# Nanobody mutations against a peptidase M23 domain-containing protein

Target sequence: MSGKIVKNFSKNHLGLTFKTQSGQSVRAIRDGKVVYSGDKMKSHGKMIIIKHPLGFYSSYTQNQILKVTDGDEVSKGQIIAVTGKTPFYFEMKKFSSPINPLKYLK

Starting nanobody (VHH) sequence: QVQLQESGGGLVQAGGSLRLSCAASGTISGILAVGWYRQAPGKERELVAGISIEGTTAYADSVKSRFTISRDNAKNTVYLQMNSLKPEDTAVYYCAALSIERLGGNYWGQGTQVTVSS

Modelled complex:
Amino acid sequence: MSGKIVKNFSKNHLGLTFKTQSGQSVRAIRDGKVVYSGDKMKSHGKMIIIKHPLGFYSSYTQNQILKVTDGDEVSKGQIIAVTGKTPFYFEMKKFSSPINPLKYLK
Amino acid sequence: QVQLQESGGGLVQAGGSLRLSCAASGTISGILAVGWYRQAPGKERELVAGISIEGTTAYADSVKSRFTISRDNAKNTVYLQMNSLKPEDTAVYYCAALSIERLGGNYWGQGTQVTVSS
Repeated sequence: MSGKIVKNFSKNHLGLTFKTQSGQSVRAIRDGKVVYSGDKMKSHGKMIIIKHPLGFYSSYTQNQILKVTDGDEVSKGQIIAVTGKTPFYFEMKKFSSPINPLKYLK
Repeated sequence: QVQLQESGGGLVQAGGSLRLSCAASGTISGILAVGWYRQAPGKERELVAGISIEGTTAYADSVKSRFTISRDNAKNTVYLQMNSLKPEDTAVYYCAALSIERLGGNYWGQGTQVTVSS
């Protein structure tokens, strides 16, 4: 997913908020394994969490459609979700530490 | 929600050892990873060691080879074995959990004091 970032990572915003239109493809940022795909947390909408090597996690939230399930292996650039009307929210962590995703999106 | 309780801190002579425990309770099925952190007076809190639910570990360079993170799934507890302790390891040690329930932040314990005397 490449969209315009409308809110950057900071102490008060532990991820990236994108300006997105409904129906845009959401892609995995790296190879990994899906550890969560669901909508159990209403505040996050439909979300995916992917575990990457070395304890990194990426979270893809506020989606309209989820295209992967728990346990799936994904490749960098694979379509994993489709955006909805709520702005797409993306964050990354190393173990439990929030990190700035911009360093890892290229 | 998740509650974390640290234990095992105390006063120890340089060169000594301590084992910290982080016991988790509550909605622990959503926990993806646990980290041990420390904060010395006047310094920022830093990650010391982390362990994922799948067992991947990582360590800060300053504690590599001296500290070992492990977990006991039956007890829902994560341990930090601290060997060859130095005065610069003196800090309050915290455990924190990454959970699907709280992506914008972590669940944190109350902290346990470790003091290493020379």

The target is a peptidase M23 domain-containing protein from an uncultured Candidatus Thioglobus species. Residues are numbered sequentially along each chain, with no antibody numbering scheme. Every structure and binding outcome here is computed, and none comes from an experiment.

## The site

The nanobody covers a set of target strands and their neighbouring loops. In the starting model, CDR1 lies against the target's Val35, Ile49, Tyr57 and Phe95, while CDR2 meets its Lys51, Leu54 and Phe95. CDR3 stretches from the target's Tyr36, Met41 and His44 across to its Lys93 and Ser96. The nanobody's framework residue Tyr37 hydrogen-bonds to target Ser96 and Ser97.

Each design mutates the best sequence so far, called the reference, and is compared with it. The starting nanobody is the first reference.

## E54D

E54D, in CDR2, is predicted to strengthen binding. Glu54 only rests against the target's Lys51, whereas Asp54 also forms a salt bridge with it. The shorter side chain probably holds the negative charge in a better place. Nearby, the nanobody's Ser52 gains a hydrogen bond to target Tyr57. This design becomes the reference.

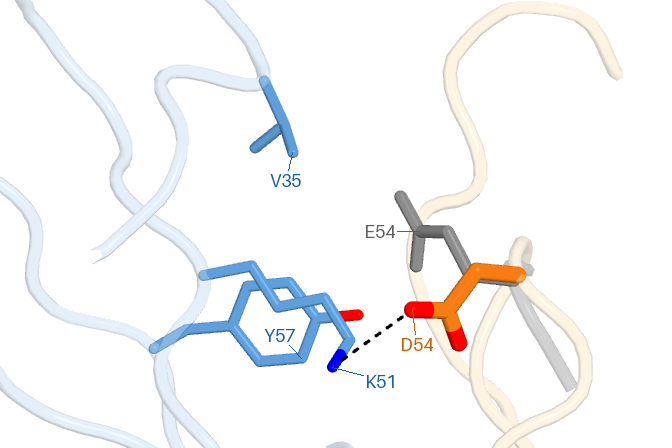
E54D beside target Val35, Lys51 and Tyr57, with the old side chain in gray, the new one in orange and target residues in blue. Throughout, dashed lines are the polar contacts of just the one model drawn; the text follows the consensus of the predictions, so the two can differ.

## D54P

Proline at the same position, D54P, is predicted to weaken binding. Pro54 still touches target Lys51 but has no charge to pair with it. Hydrogen bonds from the nanobody's Ser52 to target Tyr57 and from its Gly104 backbone to target Glu91 also disappear. Contact with the lysine seems to be worth less without the salt bridge, and Asp54 stays.

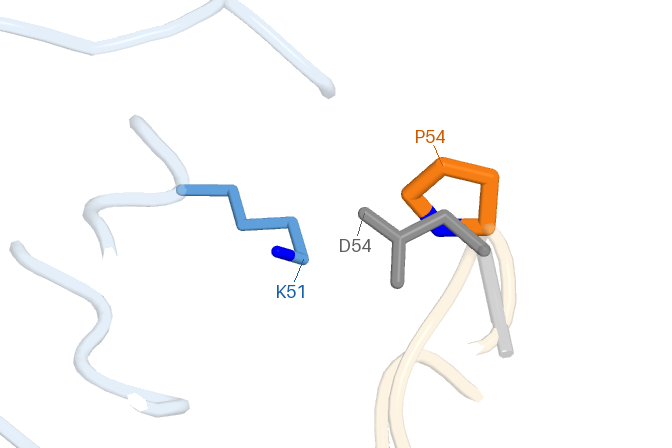
D54P with target Lys51.

## G50N

The CDR2 mutation G50N is predicted to be very harmful. Gly50 only grazes the target's Phe95, and with asparagine there the complex cannot be modelled reliably. Glycine may be leaving space that the target's ring needs. The reference keeps Gly50.

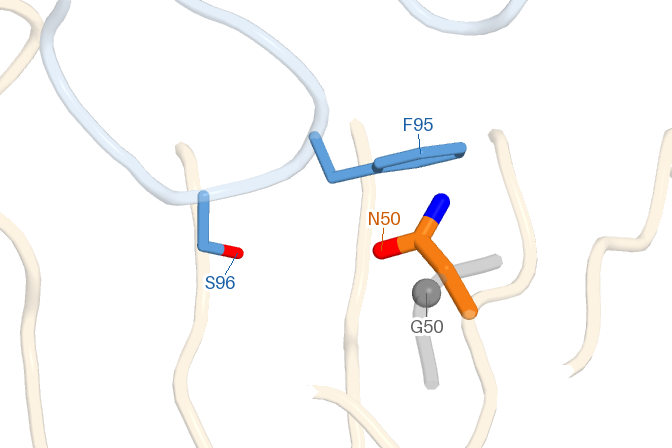
G50N near target Phe95 and Ser96.

## I100M

In CDR3, I100M is predicted to weaken binding, so it is dropped. Both side chains lie against target Tyr36 and Ile49, but the nanobody's Ala33 loses its contact with target Tyr57. Branched isoleucine may suit this hydrophobic patch better than flexible methionine, though the contacts give little to go on.

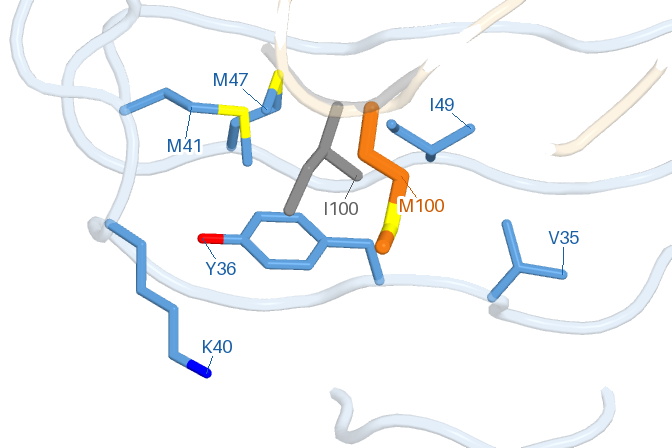
I100M among target Val35, Tyr36, Lys40, Met41, Met47 and Ile49.

## G30L and T56V

Together, G30L in CDR1 and T56V in CDR2 are predicted to be helpful. Gly30 has no consistent contact, while Leu30 brushes target Val35 and Tyr36. Val56, like the threonine before it, sits lightly against target Lys51 and Phe95.

The clearer gains are in CDR3, where Ile100 reaches target Met41 and Met47, and Leu103 reaches target Glu91. The nanobody's Ser52 loses its hydrogen bond to target Tyr57. Closer packing may explain the benefit, but this design cannot assign it to either mutation. Both enter the reference.

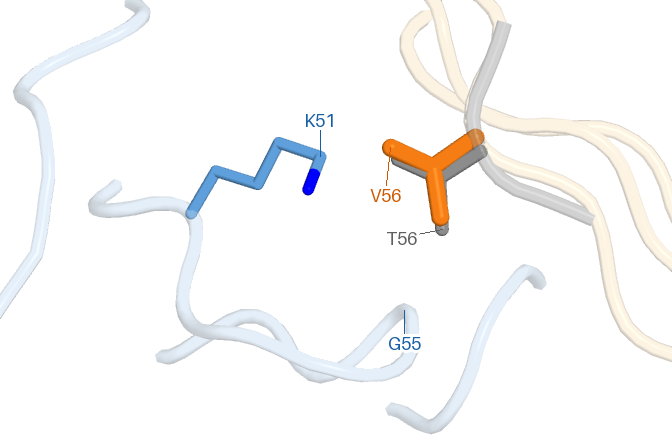
T56V with target Lys51 and Gly55.

## A58Y

A58Y, in CDR2, is predicted to be harmful. Tyrosine lies against target Phe95 as alanine does, and the nanobody's Tyr37 gains hydrogen bonds to the backbone of target Lys94 and Ser96. However, Leu32 loses both its packing and its backbone hydrogen bond with target Tyr57, and Asp54 loses packing against target Lys51. The larger ring may shift the nanobody away from these anchors. Ala58 is retained.

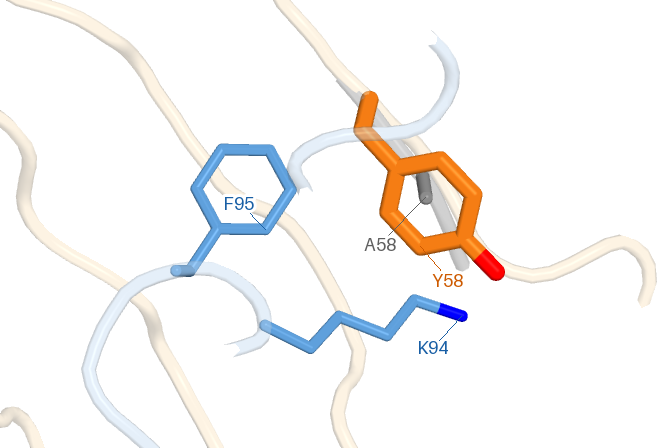
A58Y beside target Lys94 and Phe95.

## L98F

The CDR3 mutation L98F is predicted to strengthen binding greatly. Leu98 sits against target Tyr57, Lys93 and Ser96, and Phe98 keeps all three while extending to Ile49. A broad, flat ring plausibly fills the space between the tyrosine and the lysine's hydrocarbon stem more completely.

The nanobody's Ile100 trades target Met41 and Met47 for Ile49, and its Asn106 gains a hydrogen bond to the target's Ser96 backbone. Phe98 is carried forward.

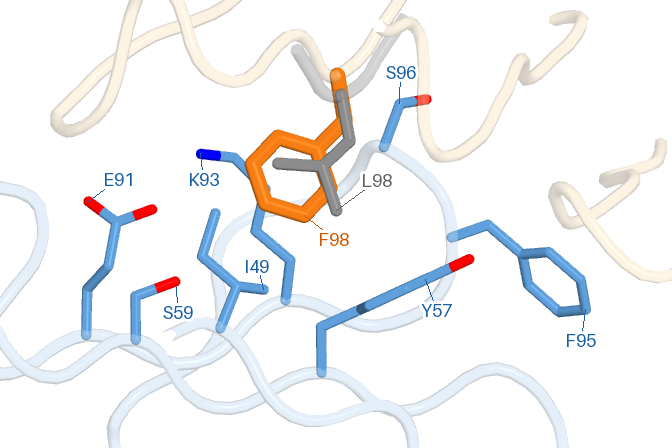
L98F among target Ile49, Tyr57, Ser59, Glu91, Lys93, Phe95 and Ser96.

## A96Y

At the base of CDR3, A96Y is predicted to weaken binding. Ala96 hardly meets the target's Ser96, whereas Tyr96 presses against it and makes a backbone hydrogen bond. Farther along the loop, Ile100 loses target Ile49, Leu103 loses target Met47, and Gly105 loses its backbone hydrogen bond to target Lys93. The local gain appears to come at the expense of the rest of CDR3, and the reference is unchanged.

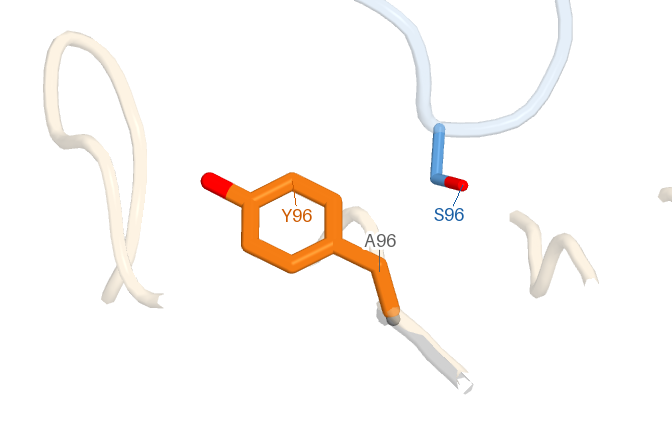
A96Y with target Ser96.

## S52M

S52M, in CDR2, is predicted to be harmful and is not kept. Ser52 rests on target Phe95, while methionine also reaches Lys51, Gly55 and Tyr57. The backbone of the nanobody's Glu101 gains a hydrogen bond to target His44 as well. These added contacts do not explain the result, although a long side chain may be crowded here.

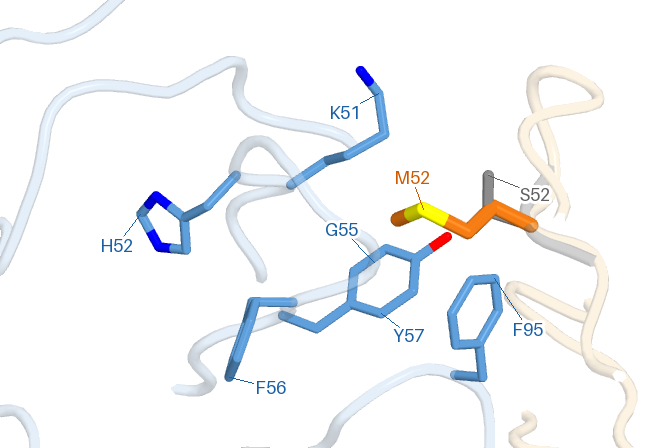
S52M among target Lys51, His52, Gly55, Phe56, Tyr57 and Phe95.

## A33T and F98D

Combining A33T in CDR1 with F98D in CDR3 is predicted to weaken binding severely. In the reference, Ala33 lies against target Tyr57 and Phe95, and Phe98 against target Ile49, Tyr57, Lys93 and Ser96. The double mutant has no dependable bound arrangement. Aspartate puts a charge where a hydrophobic ring sat, and threonine adds bulk in a close contact, so either could be responsible. Neither is kept.

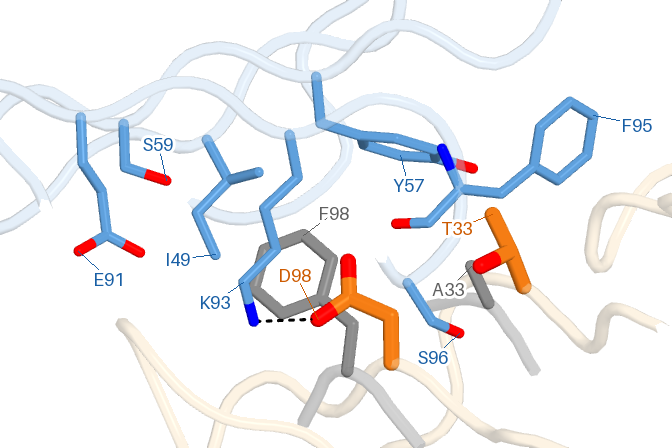
F98D and A33T with target Ile49, Tyr57, Ser59, Glu91, Lys93, Phe95 and Ser96.

## G50Y and A96L

The pair G50Y and A96L is predicted to be very harmful and is discarded. Two small residues that only skim target Phe95 and Ser96, respectively, become large ones, and no convincing complex emerges. Crowding would fit the earlier G50N and A96Y designs, but the share of each mutation is unknown.

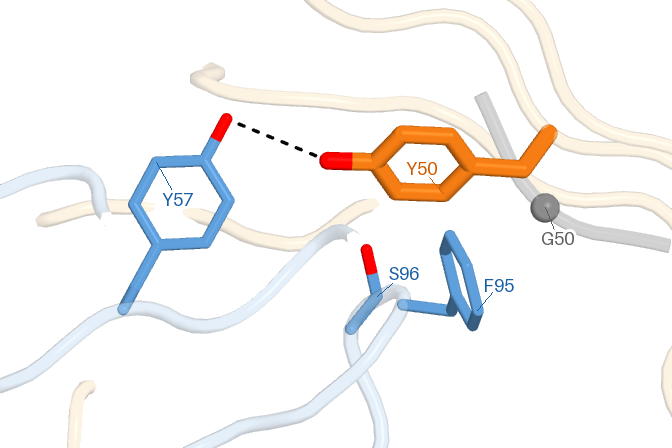
G50Y near target Tyr57, Phe95 and Ser96.

## S52Y

Tyrosine in CDR2, S52Y, is predicted to weaken binding sharply. Where serine fits against target Phe95, the aromatic replacement leaves the nanobody without a reliable placement. There is probably too little room for the ring, so Ser52 stays.

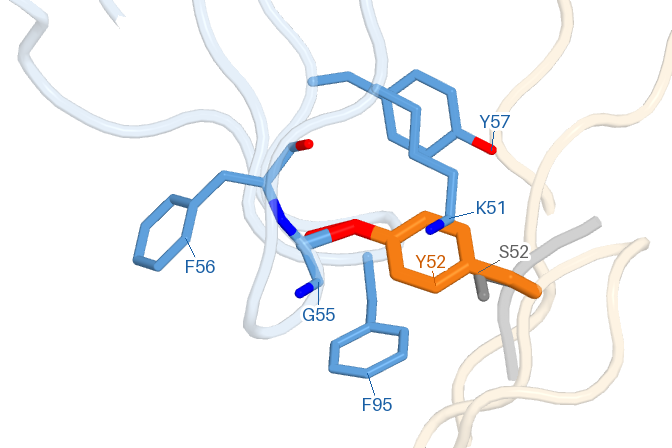
S52Y with target Lys51, Gly55, Phe56, Tyr57 and Phe95.

## S52Q

S52Q is predicted to do great harm to binding. Gln52 keeps serine's contact with target Phe95, adds Gly55 and Tyr57, and hydrogen-bonds to that tyrosine. The nanobody's Glu101 gains a backbone hydrogen bond to target His44 but leaves Met41.

The contacts alone do not account for so large a loss. Since hydrophobic, aromatic and polar replacements all do worse than serine, size is the likeliest common cause. The reference keeps Ser52.

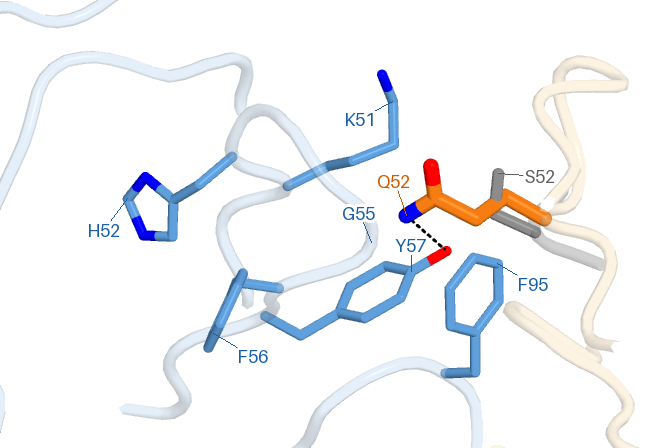
S52Q among target Lys51, His52, Gly55, Phe56, Tyr57 and Phe95.

## V34I

The CDR1 mutation V34I is predicted to be harmless, with no clear benefit. Valine and isoleucine both make only glancing contact with target Ser96, so the extra carbon seems to have little to do. The nanobody's Ile100 regains target Met41, but the reference stays as it is.

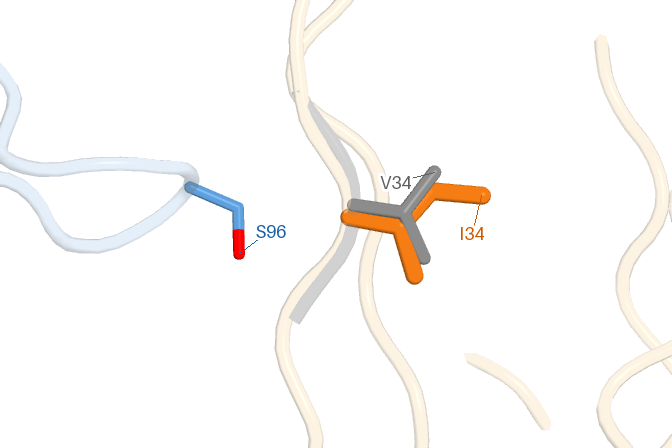
V34I with target Ser96.

## A33M

A33M, in CDR1, is predicted to weaken binding drastically. Alanine's methyl group lies against target Tyr57 and Phe95, and with methionine in its place the model finds no trustworthy complex. The space beside these rings probably admits only a small side chain. Ala33 remains.

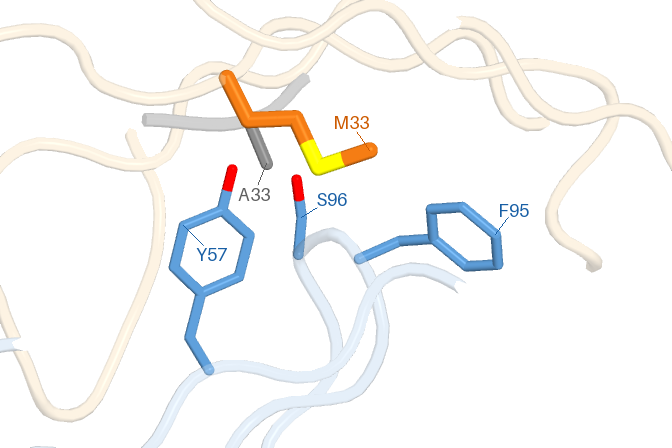
A33M beside target Tyr57, Phe95 and Ser96.

## L32Y and I53T

L32Y in CDR1 with I53T in CDR2 is predicted to leave binding about the same. Tyr32 preserves leucine's contacts with target Val35 and Tyr57, including the backbone hydrogen bond to the latter. It swaps Ile49 for Tyr36 and hydrogen-bonds to the Val35 backbone. Thr53 loses the backbone hydrogen bond that Ile53 makes to target Tyr57.

Elsewhere, the nanobody picks up contacts with target Met41, His44 and Phe95, while Leu103 loses target Met47. Gains and losses may cancel, and neither mutation is adopted.

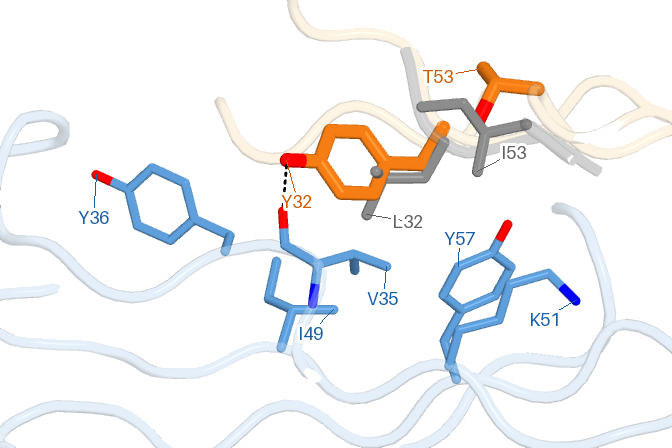
L32Y and I53T with target Val35, Tyr36, Ile49, Lys51 and Tyr57.

## E101D

Shortening a CDR3 side chain with E101D is predicted to be helpful. Glu101 lies against target Met41, whereas Asp101 only brushes Met41 and His44. The nanobody's Leu30 and Ile100 now both contact that methionine, and Val56 settles against target Phe95. Withdrawing the acidic group may free Met41 for hydrophobic partners. This design becomes the reference.

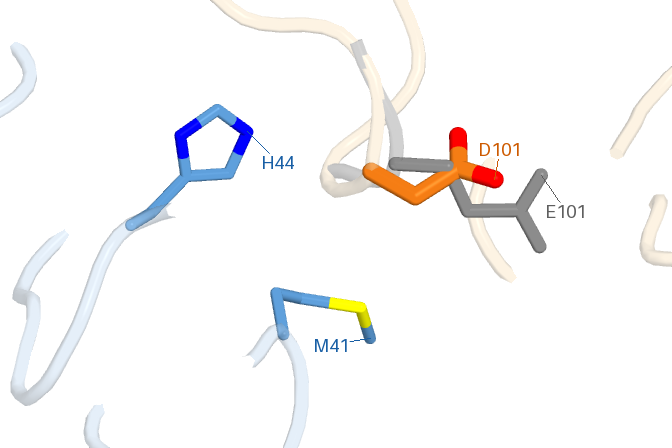
E101D with target Met41 and His44.

## V56T

Restoring threonine in CDR2 with V56T is predicted to make little difference. Val56 touches target Leu54 and Phe95, while Thr56 keeps Leu54 and exchanges Phe95 for a hydrogen bond to Lys51. The nanobody's Ser52 and Ala96 also gain hydrogen bonds, to target Tyr57 and Ser96 respectively.

Either chemistry seems acceptable here. This hints that G30L mattered more in the earlier pair, although the surrounding sequence has since changed. Val56 stays.

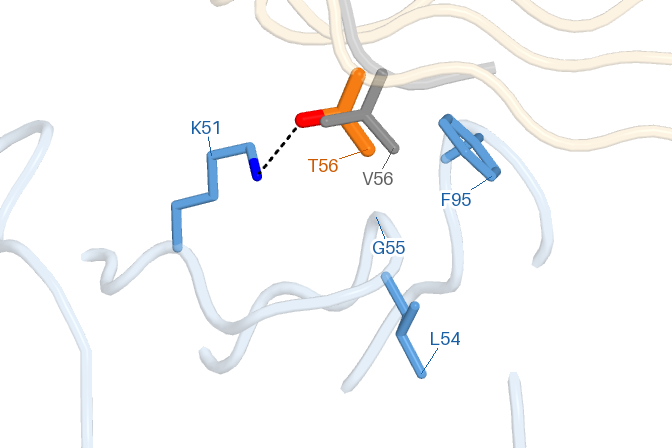
V56T with target Lys51, Leu54, Gly55 and Phe95.

## L103M

In CDR3, L103M is predicted to be neutral. Methionine keeps leucine's backbone hydrogen bond to target His44 and its packing with His44, Met47, Ser59 and Glu91, and also reaches Thr61. The nanobody's Ala96 gains a backbone hydrogen bond to target Ser96, while Asn106 loses packing on that serine and Val56 loses target Phe95. Both hydrophobic side chains appear to fit, and Leu103 is retained.

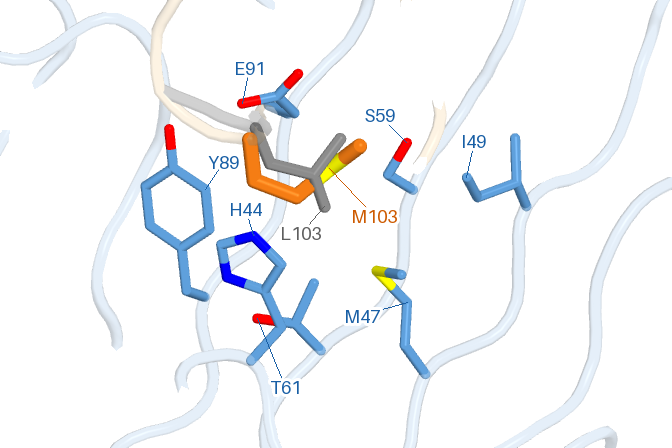
L103M among target His44, Met47, Ile49, Ser59, Thr61, Tyr89 and Glu91.

## The best design

The best design carries G30L, E54D, T56V, L98F and E101D. Its interface is modelled with confidence, and it is predicted to bind much more strongly than the starting nanobody.

Final sequence: QVQLQESGGGLVQAGGSLRLSCAASGTISLILAVGWYRQAPGKERELVAGISIDGVTAYADSVKSRFTISRDNAKNTVYLQMNSLKPEDTAVYYCAAFSIDRLGGNYWGQGTQVTVSS

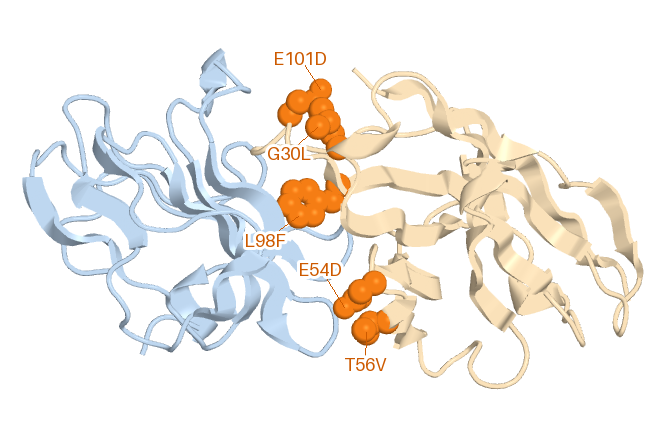
The final complex, with the target in pale blue, the nanobody in pale orange and side chains that differ from the start as orange spheres.

## What the target wants

The predictions favor hydrophobic coverage of the target's strands. Phenylalanine at nanobody position 98, against target Tyr57 and Lys93, gives the largest predicted gain. Around it, Leu32 covers target Val35, Ile49 and Tyr57, and Ile100 covers Tyr36, Met41 and Ile49. Leucine or methionine at 103 fills the area by target His44 and Met47, and Leu30 adds contact with Met41.

For the acidic positions, the models prefer aspartate to glutamate. At 54 it pairs with target Lys51, and at 101 it seems to leave room around Met41. Position 56 accepts valine or threonine. The hydrogen bonds worth preserving join the nanobody's Leu32 backbone to target Tyr57, Tyr37 to target Ser96 and Ser97, and the backbone of residues 103 to 105 to target His44, Glu91 and Lys93.

Facing target Phe95 and Ser96, the predictions favor small residues: Ala33, Gly50, Ser52, Ala58 and Ala96. Avoid adding bulk at these positions, since every design that does so is predicted to bind more weakly, even when the new side chain makes more contacts.